# Changing a nanobody against a phage head-tail connector protein

The starting design is a nanobody (VHH) that sits against a mostly helical face of its target, a phage gp6-like head-tail connector protein from Bacillota.

Target sequence: MIVSLAEAKEWLTVDYDDKDNDIQLLCDSAEAYLFNATGITFDNTNPLAKLYCRVLITDWFDNNGLMTDKVSEKARFSLQSIMLQLQYSYTVDTTTTTGV

Starting nanobody: QVQLQESGGGLVQAGDSLRLSCTTSGSTSSIFGTGWFRQAPGEEREFGASISKLGGTLYADSVKGRFTISRDNAKNTVYLQMNSLKAEDTAVYYCAARTLIGGNDEEYYDYWGQGTQVTVSS

Folding the sequences together gives this model.
Amino acid sequence: MIVSLAEAKEWLTVDYDDKDNDIQLLCDSAEAYLFNATGITFDNTNPLAKLYCRVLITDWFDNNGLMTDKVSEKARFSLQSIMLQLQYSYTVDTTTTTGV
Amino acid sequence: QVQLQESGGGLVQAGDSLRLSCTTSGSTSSIFGTGWFRQAPGEEREFGASISKLGGTLYADSVKGRFTISRDNAKNTVYLQMNSLKAEDTAVYYCAARTLIGGNDEEYYDYWGQGTQVTVSS
Repeated sequence: MIVSLAEAKEWLTVDYDDKDNDIQLLCDSAEAYLFNATGITFDNTNPLAKLYCRVLITDWFDNNGLMTDKVSEKARFSLQSIMLQLQYSYTVDTTTTTGV
Repeated sequence: QVQLQESGGGLVQAGDSLRLSCTTSGSTSSIFGTGWFRQAPGEEREFGASISKLGGTLYADSVKGRFTISRDNAKNTVYLQMNSLKAEDTAVYYCAARTLIGGNDEEYYDYWGQGTQVTVSS
């Protein structure tokens, strides 16, 4: 789990509960999107993975909460920048080998 | 902007191994992921395996445990090691690269090689 429901609600400035199921789905979808892009399962300890998910969740929420693989052009540029930083800070040895 | 060239295809017997290579050239620093797709006669092209710039790997269920994707960044080459080959693995194998962020579906792959034939006789 990269993003909790509570974190997402804080980011979206949502202080009510009637969209909790929708927001949880956005959190799960953002994590899946990052996994499909990278083949890497991140957790809540990577701040760049969190930022990547925040951009997705916010963009999708602003678009009627639709779960798509489409993002706005502004979001796409932000995601590309974050991905480049992830690549720079992340090493193959932490992802594909069992401690060798 | 990005060119891909596959090699290593051929005719083998069931149970054999074969290693495919995909060499990329051009704007290779812009590649976020490289993958192998395959198309059997009369079938739609299907995902086989992919490796991202971060080194994460994804496999179709039909090849998991038998195929291994790897990368040599010094040679700009991605390999597909295919072990325990079966007649059902017979297909044209395409190397593909995606330069855009997104999912891993075929539609995200914007550069494609010409394909290499792999034939597995039983």

The structures are computed, and every verdict on binding rests on predicted scoring of the interface, not on measurement. Numbering runs sequentially along each chain, without an antibody scheme.

The binder's CDR2 lies across target residues Phe35, Asn36, Thr38 and Gly39 and reaches Gln87 and Tyr90. Binder Phe32 (CDR1) and Ile101 (CDR3) meet the helix carrying target Met83. Binder Ser52 and Arg98 hydrogen-bond to the target backbone at Thr38 and Ala37, respectively.

Each candidate is made from the parent sequence, the best so far, and replaces it only by scoring above it.

## I101R

Binder Ile101 rests against target Leu79, Gln80 and Met83. What happens with a long, charged side chain here?

Result: The candidate scores above the starting design and becomes the parent sequence. Arg101 only grazes target Arg76 and Gln80, but the pose shifts and binder Leu100 settles onto target Met83 and Leu84. That hydrophobic contact may explain the gain.

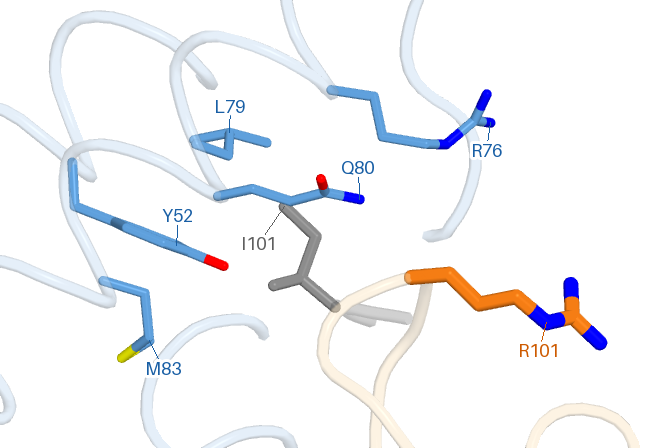
I101R near target Arg76, Leu79, Gln80 and Met83, with the old side chain gray, the new one orange and target residues blue. Here and below, any dashes link polar atoms that lie close in one sampled model; the text follows the consensus of the predictions, so the two can differ.

## L54M + L58V

In CDR2, Leu54 contacts target Thr38, Ile40, Gln87 and Tyr90, while Leu58 covers target Phe35, Asn36 and Gly39. How does this pair of hydrophobic swaps fare?

Result: It scores above the parent sequence, and both changes are kept. Met54 adds target Leu86, Val58 lets go of Gly39, and binder Asn104 gains a hydrogen bond to the target's Asn36 backbone. Flexible methionine may fill its site better, though neither change is tested alone.

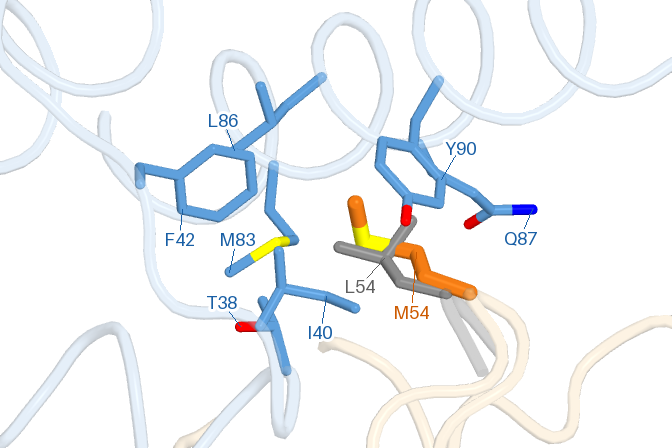
L54M among target Thr38, Ile40, Leu86, Gln87 and Tyr90.

## K53R

Binder Lys53, in CDR2, leans on target Gln87. What does exchanging one positive residue for another do?

Result: The score falls far below the parent's, and the binder has no reliable placement. The contacts do not explain this.

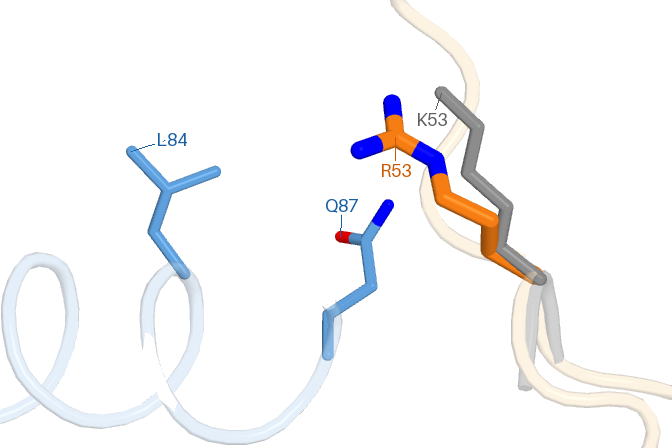
K53R overlaid on the parent pose, beside target Leu84 and Gln87.

## K53R + V58L + L100P

Binder Lys53 touches target Gln87, Val58 touches target Phe35 and Asn36, and Leu100 touches target Met83 and Leu84. Where does this combination land?

Result: It lands below the parent sequence. Arg53 retains Gln87, Leu58 regains Gly39, and Pro100 adds target Gln80. However, binder Met54 trades target Ile40 for Phe42, and binder Asn104 loses its hydrogen bond, a possible cost of the bulkier residue at 58.

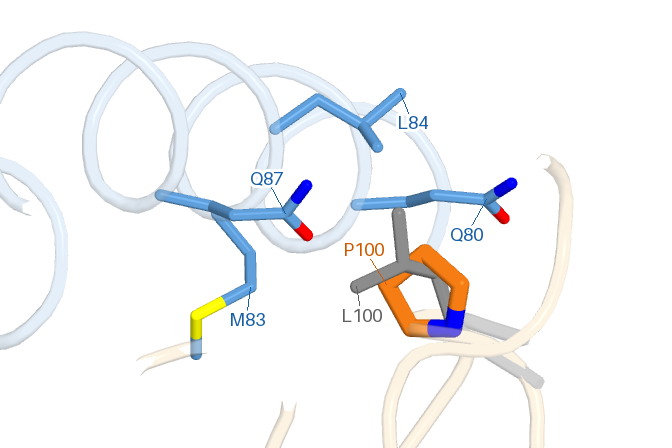
L100P with target Gln80, Met83, Leu84 and Gln87.

## F32W + G56D + R98H

Binder Phe32 now lies on target Met83 and Gln87, Gly56 skims target Thr38 through Ile40, and Arg98 bonds to the target's Ala37 backbone. What follows from changing all three loops?

Result: This candidate scores far below its parent, without a dependable pose. Histidine may be too short to reach Ala37, or the other two changes may crowd the interface.

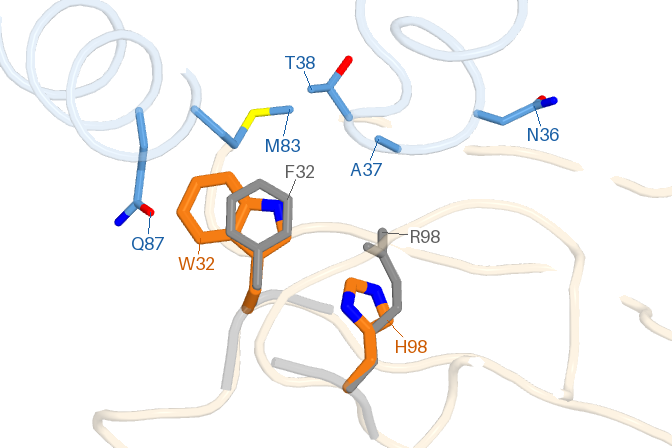
F32W and R98H overlaid on the parent pose, near target Ala37, Thr38, Met83 and Gln87.

## L100P

Binder Leu100 covers target Met83 and Leu84. What does proline do by itself?

Result: The score is about level, so the parent sequence stays. Pro100 keeps both contacts and adds target Gln80, while binder Phe32 picks up target Thr38 and Met54 picks up target Phe42. A compact nonpolar ring apparently serves as well as leucine.

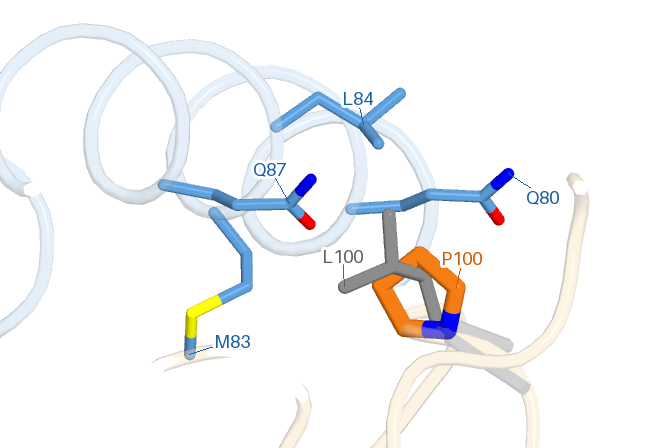
L100P against target Gln80, Met83 and Leu84.

## V58H + N104A

Binder Val58 sits on target Phe35 and Asn36, and binder Asn104 hydrogen-bonds to that asparagine's backbone. How does the pair respond to histidine and alanine?

Result: Scoring far below the parent sequence, it finds no convincing pose. Alanine cannot form the side-chain hydrogen bond, and histidine may fit poorly; either could be responsible.

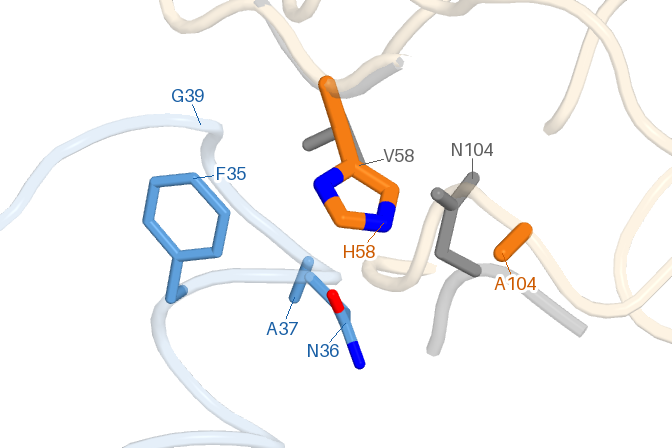
V58H and N104A overlaid on the parent pose, around target Phe35 and Asn36.

## F32Q + Y108W

Binder Phe32 contacts target Met83 and Gln87, while Tyr108 in CDR3 only brushes target Arg76. What comes of removing one ring and enlarging another?

Result: The candidate scores below its parent. Gln32 hydrogen-bonds to Gln87, and Trp108 bonds to target Tyr33 and rests on Arg76 and Gln80. But the pose shifts, taking binder Leu100 off target Met83 and Leu84 and Met54 off target Leu86. The new contacts seem not to repay those hydrophobic losses.

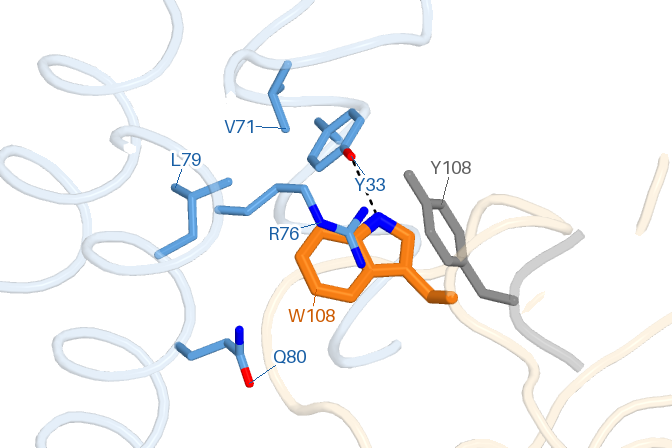
Y108W near target Tyr33, Arg76 and Gln80.

## K53H + R98L + R101E

Binder Lys53 meets target Gln87, Arg98 bonds to target Ala37, and Arg101 grazes target Arg76 and Gln80. What if all three positive residues go?

Result: The score drops far below the parent's, and placement is uncertain. Leucine cannot supply Arg98's hydrogen bond, one plausible cause among three changes.

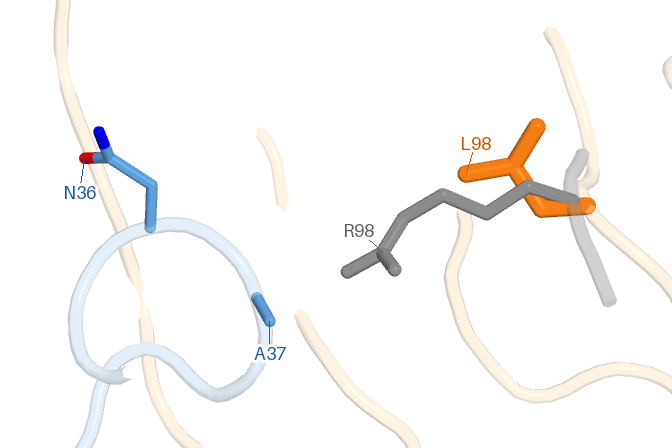
R98L overlaid on the parent pose, beside target Asn36 and Ala37.

## G103K

Binder Gly103, in CDR3, lightly touches target Tyr33. What effect does a lysine have?

Result: This single change scores far below the parent sequence. The binder adopts a different pose, with Lys103 just reaching target Thr13 and Asp15. The original fit probably needs glycine's small size or backbone freedom.

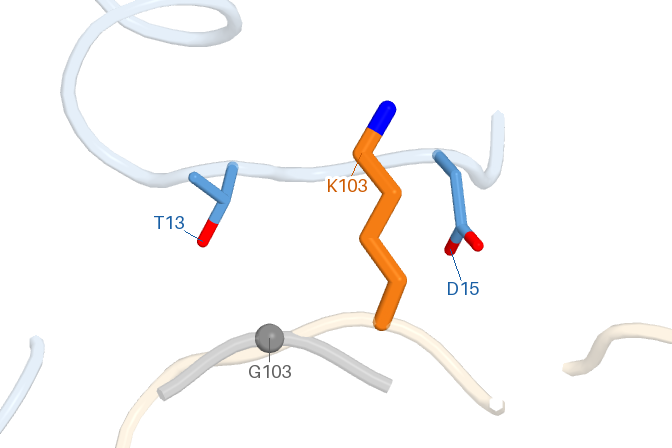
G103K near target Thr13 and Asp15, with the parent laid onto the candidate's pose.

## G56T + L100F + G103R

Binder Gly56 skims target Thr38 through Ile40, Leu100 covers target Met83 and Leu84, and Gly103 borders target Tyr33. How do three larger residues fare?

Result: They score far below the parent sequence and yield no trustworthy pose. Given the lysine result, Arg103 is a suspect, though the other changes may contribute.

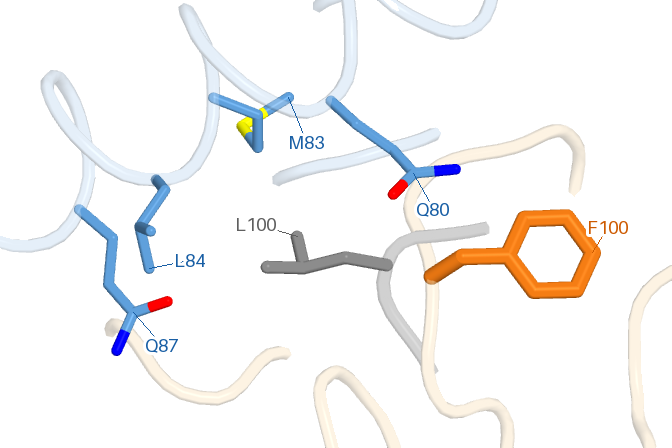
L100F overlaid on the parent pose, by target Gln80, Met83 and Leu84.

## F32L + G56Q

Binder Phe32 rests on target Met83 and Gln87, and Gly56 lies near target Gly39. What happens when one shrinks and the other grows?

Result: The pair scores far below its parent, with no settled placement. Leucine may cover Met83 less well, or glutamine may lack room at 56.

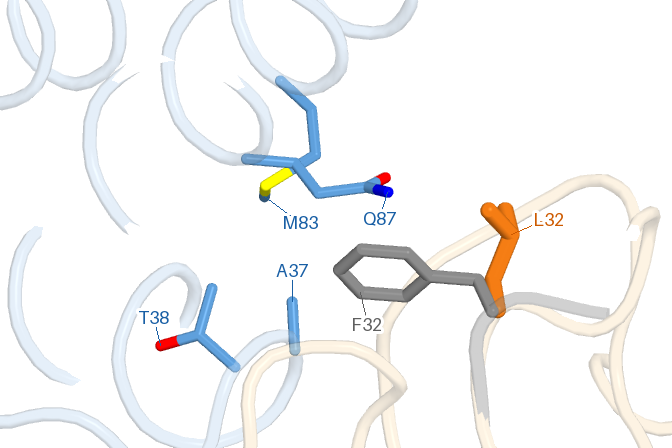
F32L overlaid on the parent pose, near target Thr38, Met83 and Gln87.

## S52T + G55N

Binder Ser52 hydrogen-bonds to the target's Thr38 backbone, while Gly55 has no lasting contact. Where do these CDR2 changes leave the score?

Result: It is below the parent's. Thr52 keeps the bond, Asn55 stays free of the target, and binder Thr57 gains a backbone bond with target Gly39. Yet binder Phe32 leaves target Met83 and Asn104 loses its bond to target Asn36, which may account for the decline.

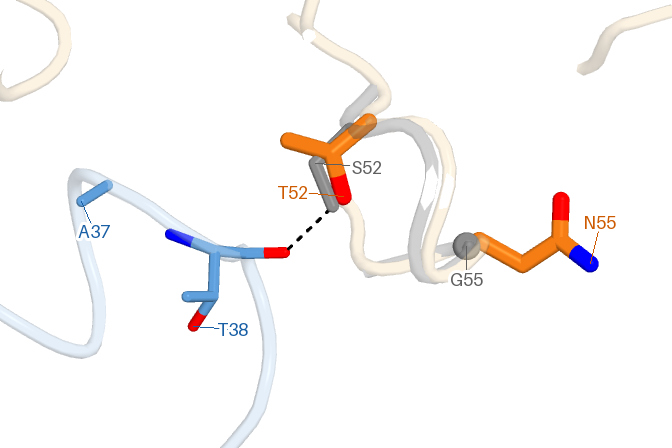
S52T and G55N near target Ala37 and Thr38.

## R98T + L100K

Binder Arg98 bonds to target Ala37, and Leu100 lies on target Met83 and Leu84. What do threonine and lysine make of these sites?

Result: The candidate falls far below the parent sequence, and its pose is unreliable. Threonine is probably too short for the bond, and lysine would put a charge on a hydrophobic patch.

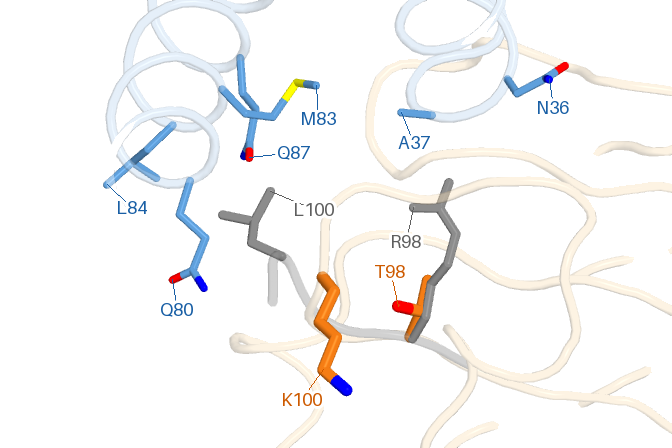
R98T and L100K overlaid on the parent pose, near target Ala37, Met83 and Leu84.

## K53R + L100P + Y108D

Binder Lys53 contacts target Gln87, Leu100 covers target Met83 and Leu84, and Tyr108 brushes target Arg76. How do two familiar changes fare alongside an aspartate?

Result: The trio scores above the parent sequence and is carried forward. Arg53 keeps Gln87, Pro100 adds target Gln80, and Asp108 forms a salt bridge with Arg76. Binder Arg101 pairs with target Glu73, despite lying near the like-charged Arg76. Since neither K53R nor L100P helps alone, charge pairing is a likely reason, although Y108D is never isolated.

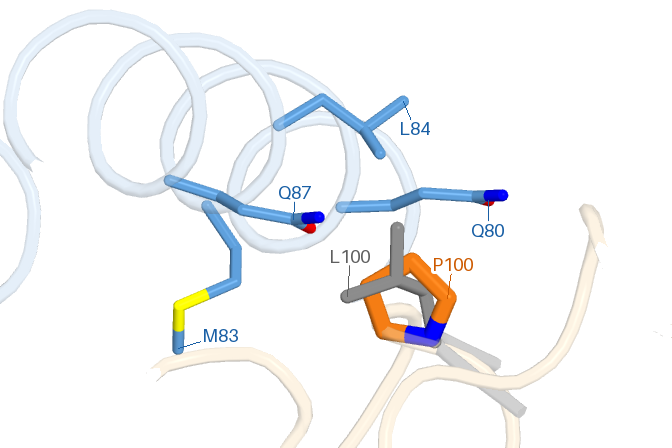
L100P beside target Gln80, Met83, Leu84 and Gln87.

## G102A + D108T

Binder Gly102 lightly touches target Tyr33, Ala37, Tyr52 and Arg76, and Asp108 pairs with Arg76. What follows from adding a methyl group and removing a charge?

Result: The score ends up far below the parent's. Ala102 presses on target Tyr33 and Leu79, Thr108 makes no stable contact, and the pose shifts. Both salt bridges disappear and binder Pro100 leaves target Gln80, suggesting that crowding, lost charge or both dislodge CDR3.

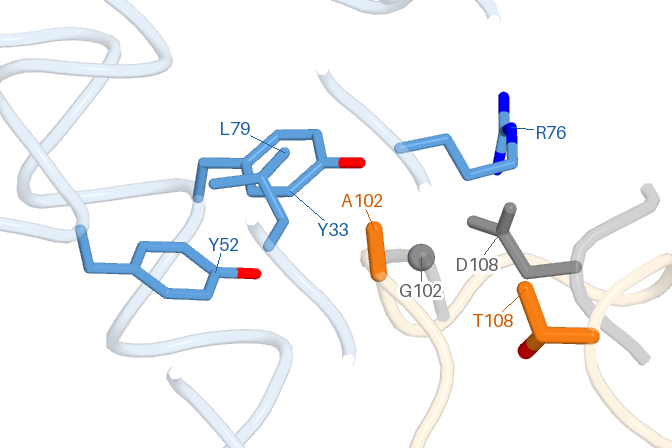
G102A and D108T near target Tyr33, Tyr52, Arg76 and Leu79.

## What this target wants from a binder

The best design carries K53R + L54M + L58V + L100P + I101R + Y108D. It scores far above the start and has a confidently predicted interface.

Final sequence: QVQLQESGGGLVQAGDSLRLSCTTSGSTSSIFGTGWFRQAPGEEREFGASISRMGGTVYADSVKGRFTISRDNAKNTVYLQMNSLKAEDTAVYYCAARTPRGGNDEEDYDYWGQGTQVTVSS

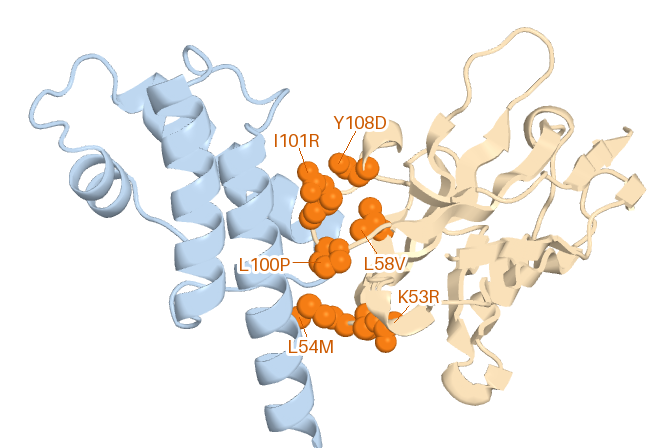
The final complex, with the target pale blue, the binder pale orange and side chains that differ from the start as orange spheres.

The predictions favor nonpolar cover: binder Phe32 and a leucine or proline at 100 over the target's Met83 patch, Met54 among target Ile40, Phe42, Leu86 and Tyr90, and a compact Val58 on target Phe35. They also favor hydrogen bonds from binder Ser52, Arg98 and Asn104 to the target backbone at Thr38, Ala37 and Asn36, respectively. Complementary charges complete the modelled interface, with binder Asp108 facing target Arg76 and Arg101 facing target Glu73. Binder Arg53, on target Gln87, appears acceptable only in combination.

The predictions argue against a long side chain at binder Gly103. Replacing binder Phe32, Gly56, Arg98 or Gly102 also looks risky, though those changes are only tested alongside others. Above all, they disfavor gaining new contacts at the expense of the hydrophobic packing and backbone hydrogen bonds.